Nanobody mutants against a STAS/SEC14 domain-containing protein

The starting design was a 122-residue nanobody that had no settled position on its target, a STAS/SEC14 domain-containing protein. All structures and binding outcomes here came from computation, not experiment.

Target sequence: MFEKLSESSGNVIGYKAVGKITGADYEKLEPEVEELVKQEGNIRMLLDLEFDSVTAKAMESDLAFGHKFHKNIDKLAIVGDRKWEEWMASMAEKLFAREAKHFHTADINAAWTWLRGN

Starting nanobody: EVQLVESGGGVVQPGRSLRLSCAASGFDYFYLVMHWVRQAPGKGLEWIGNIDFFGDTDYNPSLKSLVTISRDDSTNTLYLQMNSLRAEDTAIYYCARSGLVPRSDDYEFDSWGKGTLVTVSS

Residues are numbered sequentially along each chain, not by an antibody scheme. Each mutant was made from, and compared with, the best design so far, called the baseline.

The first mutant had tyrosine in place of Leu32, a CDR1 residue with no reliable contacts in the starting design. Its predicted grip on the target loosened. It could not be placed with confidence either, so no contact explained the loss, and leucine stayed.

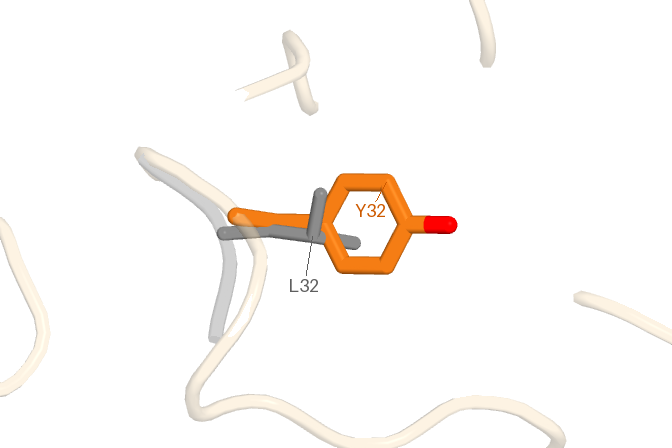
Tyrosine (orange) in place of Leu32 (gray), with the old binder laid onto the new pose and no target residue (blue in other close-ups) near enough to draw. These views use one predicted model apiece and draw its polar contacts as dashes; only those that persist from model to model count as bonds in the text.

Serine in place of Asp28 in CDR1 came with isoleucine in place of Gly99 in CDR3, again at positions without known partners. This mutant looked like a worse binder than the baseline in the prediction. Its position remained uncertain, leaving the cause open, and both mutations were dropped.

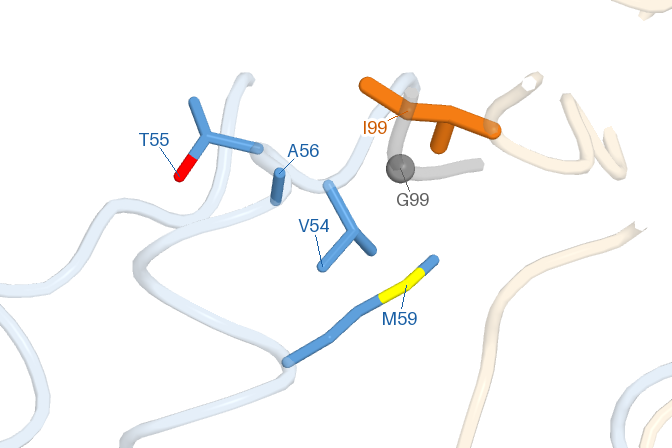
Isoleucine in place of Gly99, with target Val54, Thr55, Ala56 and Met59.

The next mutant had isoleucine in place of Phe54 in CDR2 and phenylalanine in place of Leu100 in CDR3, where no contacts could yet be assigned. Predicted recognition of the target improved, and it became the baseline. The nanobody now sat in a defined position, its Ile54 against target Trp84 and Trp87. Its Phe100 lay on target Phe51, Met59 and Trp84 and made a main-chain hydrogen bond with the backbone of target Val54. An aromatic ring plausibly suited that hydrophobic patch, though neither mutation was tested alone.

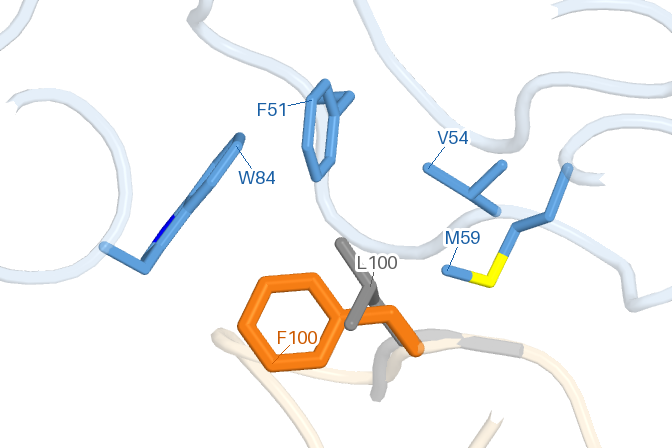
Phenylalanine in place of Leu100, with target Phe51, Val54, Met59 and Trp84.

Threonine in place of that Phe100 was paired with tryptophan in place of Pro102, a CDR3 residue resting on target Phe51, Asp52 and Arg82. Versus the baseline, the pair was predicted to bind far worse and was discarded. The defined pose disappeared, perhaps because threonine left the patch uncovered or tryptophan crowded the loop.

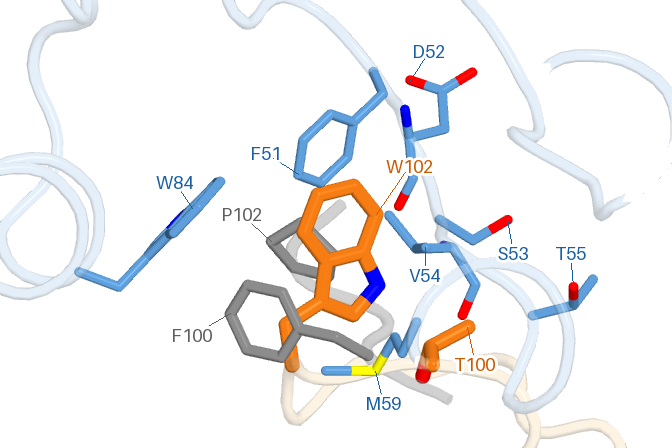
Tryptophan in place of Pro102 and threonine in place of Phe100, laid onto the earlier design's pose, with target residues including Phe51, Asp52, Met59 and Trp84.

Asparagine in place of Phe30 in CDR1 came with isoleucine in place of Glu108 in CDR3. The phenylalanine had touched target Leu63, Met91 and Leu95, and the glutamate had formed a salt bridge with target Lys20. Carrying both mutations, the binder formed a far weaker modelled interaction, so neither was kept. No dependable placement emerged. Losing either the hydrophobic contact or the charge pair could have been responsible.

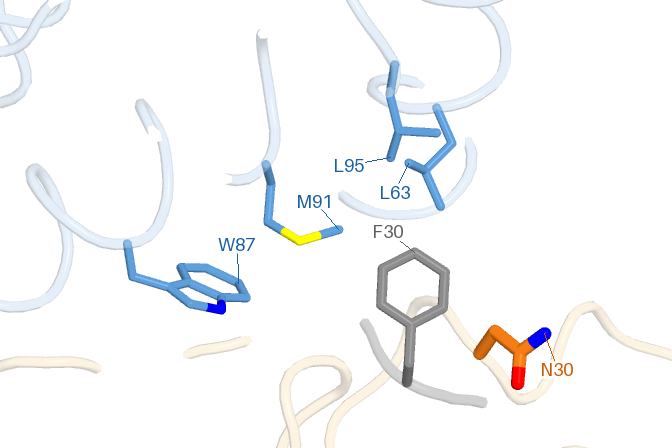
Asparagine in place of Phe30, with target Leu63, Trp87, Met91 and Leu95.

Tyrosine went in place of both Phe27 in CDR1, which grazed target Glu60, and Ser104 in CDR3, which had no lasting partner. Per the model, this probably lowered affinity greatly, and the baseline stood. The mutant had no clear pose, a result that the sparse original contacts did not explain.

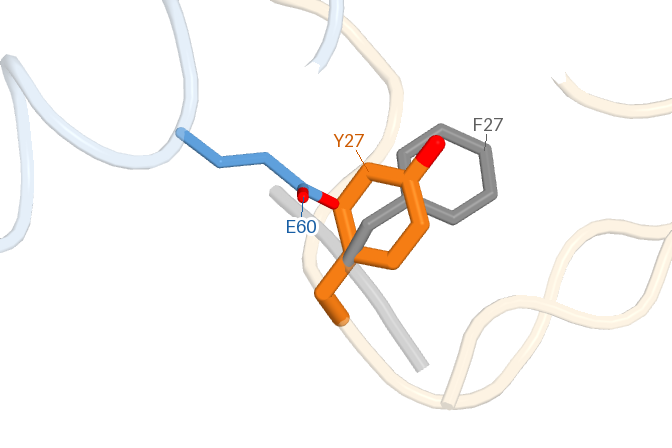
Tyrosine in place of Phe27, laid onto the earlier design's pose, with target Glu60.

In CDR3, threonine in place of Val101, which leaned on target Ser53, was combined with glycine in place of Ser104. The predicted grip tightened, and both mutations entered the baseline. Thr101 only brushed target Asp52 and Ser53, and Gly104 made no regular contact. The binder's Pro102 traded target Asp52 for Trp84. Its Arg103 lost a hydrogen bond to the backbone of target Phe51 but also moved away from target Arg82. A loop adjustment that eased repulsion between the arginines may have helped, though either mutation could have caused it.

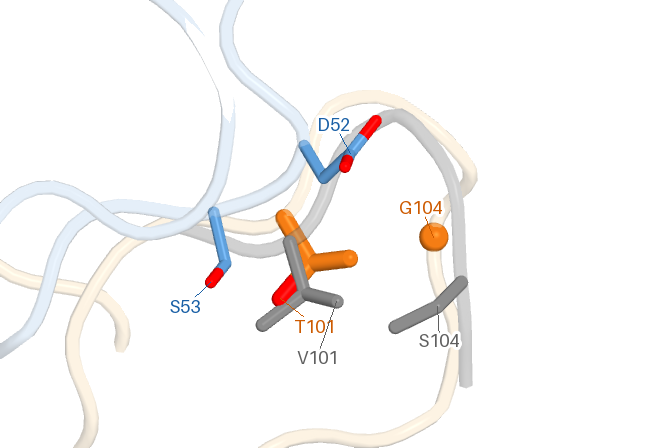
Threonine in place of Val101 and glycine in place of Ser104, with target Asp52 and Ser53.

Proline in place of Phe100, on the hydrophobic patch around target Phe51, came with serine in place of the lightly engaged Thr101. In the model, this looked like a far worse binder than the baseline, and it was set aside. It could not be positioned reliably. Proline lacks both an aromatic ring and a backbone NH, so it may have disrupted the packing and the hydrogen bond to target Val54.

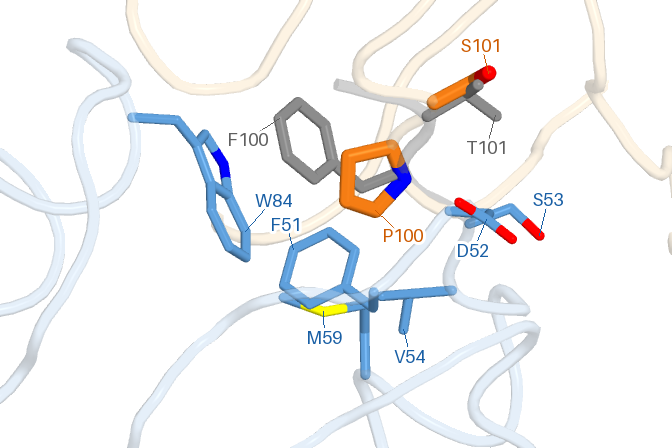
Proline in place of Phe100 and serine in place of Thr101, with target residues including Phe51, Val54, Met59 and Trp84.

Leucine in place of Pro102 changed a residue that now touched target Phe51, Arg82 and Trp84. Computed recognition was poorer than in the baseline, and proline stayed. Leucine kept the first two contacts and added a backbone hydrogen bond with target Asp52, which the binder's Arg103 also met. However, it lost target Trp84, while the binder's Phe100 lost target Met59. The new contacts apparently did not repay the lost hydrophobic packing.

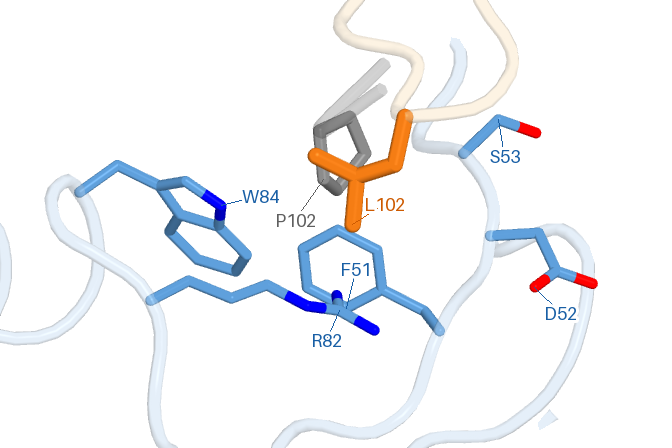
Leucine in place of Pro102, with target Phe51, Asp52, Ser53, Arg82 and Trp84.

Asparagine in place of Tyr31 in CDR1 was paired with leucine in place of Ile54. The tyrosine had lain against target Met59, Asp62, Leu63 and Met88, hydrogen bonding to the aspartate, and the isoleucine against target Trp84 and Trp87. Versus the baseline, the mutant was expected to bind far worse and was dropped. Asn31 reached only target Leu63, and the binder's Pro102 lost target Trp84. Leu54 kept both tryptophans and added target Lys83, making the missing tyrosine the likelier cause.

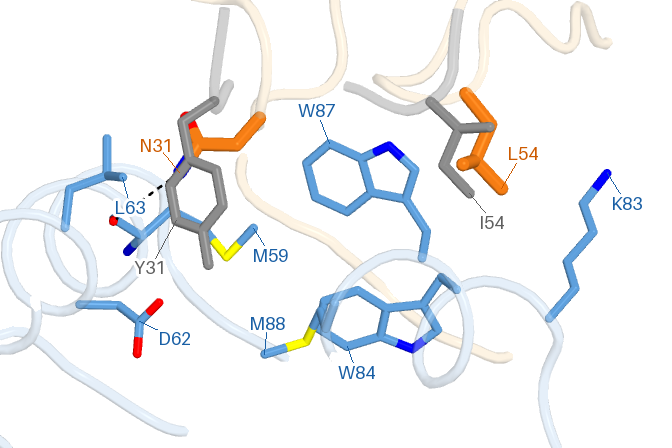
Asparagine in place of Tyr31 and leucine in place of Ile54, with target residues including Asp62, Leu63, Trp84 and Trp87.

Serine in place of Leu32 came with valine in place of Gly99. The leucine had pressed on target Ala56 and Met59, while the glycine skimmed those two and target Val54 and Thr55. Carrying these mutations, the binder formed a far weaker predicted interaction, and the baseline was unchanged. No stable placement was found, possibly because valine needed more room than glycine had left.

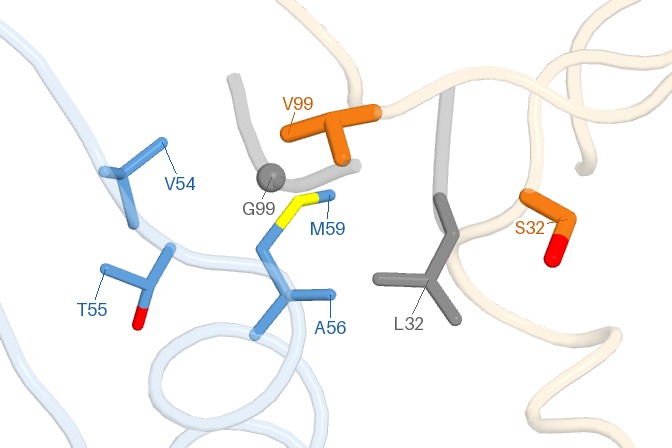
Valine in place of Gly99 and serine in place of Leu32, with target Val54, Thr55, Ala56 and Met59.

Lysine in place of Gly26, a CDR1 residue just reaching target Glu60, accompanied leucine in place of Phe100, which covered target Phe51, Met59 and Trp84. Per the model, affinity probably fell sharply, and neither mutation was retained. The pose became uncertain, as in the earlier designs with Leu100. That suggested a need for the ring, although the lysine may have contributed.

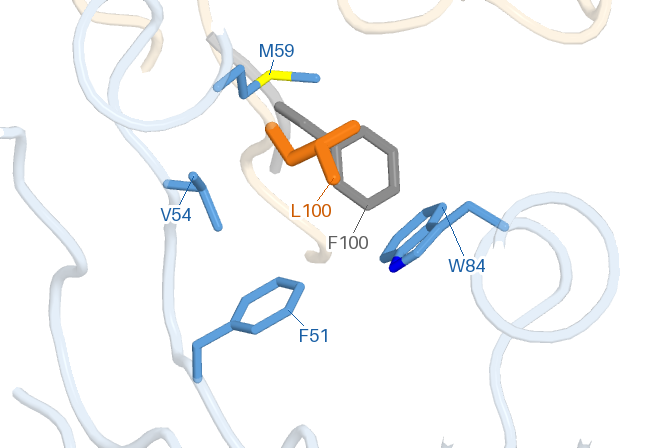
Leucine in place of Phe100, with target Phe51, Val54, Met59 and Trp84.

Glutamate in place of Gly99 and serine in place of Thr101 altered two residues in light contact with the target loop around Ser53 and Val54. The modelled grip loosened greatly, and both were rejected. The mutant found no definite position. A long, charged side chain may not have fitted so close to the target, but its effect was not separated from the serine's.

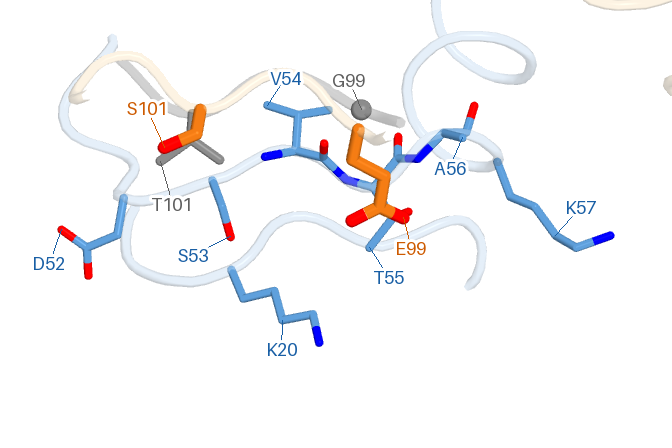
Glutamate in place of Gly99 and serine in place of Thr101, laid onto the earlier design's pose, with target Lys20 and Asp52 through Lys57.

Alanine in place of Leu32 shortened the side chain facing target Ala56 and Met59. This mutant looked like a far better binder in the prediction and became the baseline. Ala32 only grazed target Met59, but the binder's Phe30, Ile54 and Arg97 gained contacts with target Trp87, Lys83 and Ala56, respectively, while its Pro102 lost packing against target Arg82. The smaller residue probably let the surrounding loops settle closer, consistent with the poorer result for bulky tyrosine.

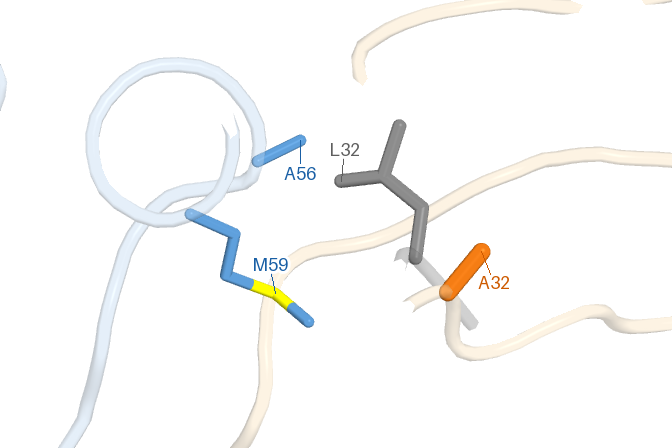
Alanine in place of Leu32, with target Ala56 and Met59.

Phenylalanine in place of Tyr31 came with asparagine in place of Asp56 in CDR2. The tyrosine had touched target Met59, Leu63, Trp87 and Met91 and hydrogen bonded to target Asp62, while Asp56 formed a salt bridge with target Lys83. Predicted recognition was far poorer than in the baseline, which was kept. Phe31 retained only target Leu63, and Asn56 had no consistent partner. The binder's Phe30 and Ile54 also lost contacts, though its Pro102 regained target Arg82. One or both polar links had probably held the loops in position.

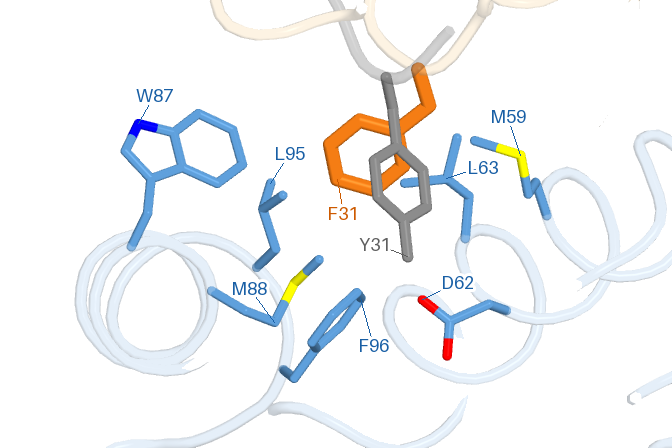
Phenylalanine in place of Tyr31, with target residues including Met59, Asp62, Leu63 and Trp87.

Tyrosine in place of Phe30, which contacted target Leu63, Trp87, Met91 and Leu95, was combined with aspartate in place of Glu108, the partner of target Lys20. Versus the baseline, the mutant was computed to bind worse and was not kept. The salt bridge survived, but Tyr30 no longer met target Trp87 or Met91, suggesting that a hydroxyl suited this nonpolar surface poorly. The shorter acid could also have mattered.

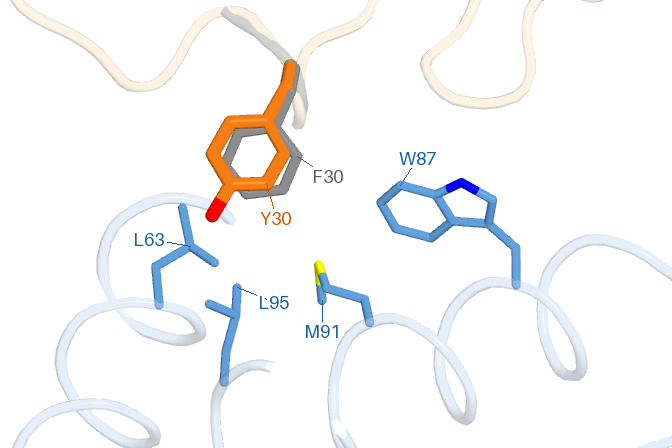
Tyrosine in place of Phe30, with target Leu63, Trp87, Met91 and Leu95.

The best design overall differed from the start by Ala32, Ile54, Phe100, Thr101 and Gly104. It had a confidently modelled interface and was predicted to bind far better than the starting nanobody.

Final nanobody: EVQLVESGGGVVQPGRSLRLSCAASGFDYFYAVMHWVRQAPGKGLEWIGNIDFIGDTDYNPSLKSLVTISRDDSTNTLYLQMNSLRAEDTAIYYCARSGFTPRGDDYEFDSWGKGTLVTVSS

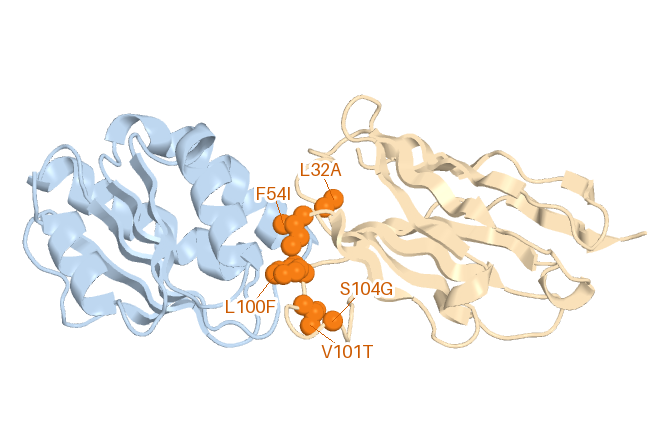
The whole final complex, with the target pale blue, the binder pale orange and the side chains that differ from the start as orange spheres.

The predictions favored a binder that covered the target's hydrophobic helical surface and the loop beside it. The binder's Phe30 and Tyr31 supplied aromatic rings around target Leu63, Trp87 and Met91, and its Phe53 and Ile54 covered target Trp84 and Trp87. Its Phe100 and Pro102 met target Phe51 and Trp84, with backbone hydrogen bonds to target Val54 and Arg82, respectively. Around this core, the binder's Tyr31 hydroxyl, Asp56, Arg97 and Glu108 paired with target Asp62, Lys83, Glu60 and Lys20, in that order.

The predictions also favored alanine at binder position 32, glycine at 99, and Thr101 together with Gly104. They argued against bulk at 32 and leucine at 102. On the less direct evidence of paired mutations, the other changes to avoid were enlarging Gly99, removing the rings at 30, 31 or 100, and giving up the polar links around the hydrophobic core.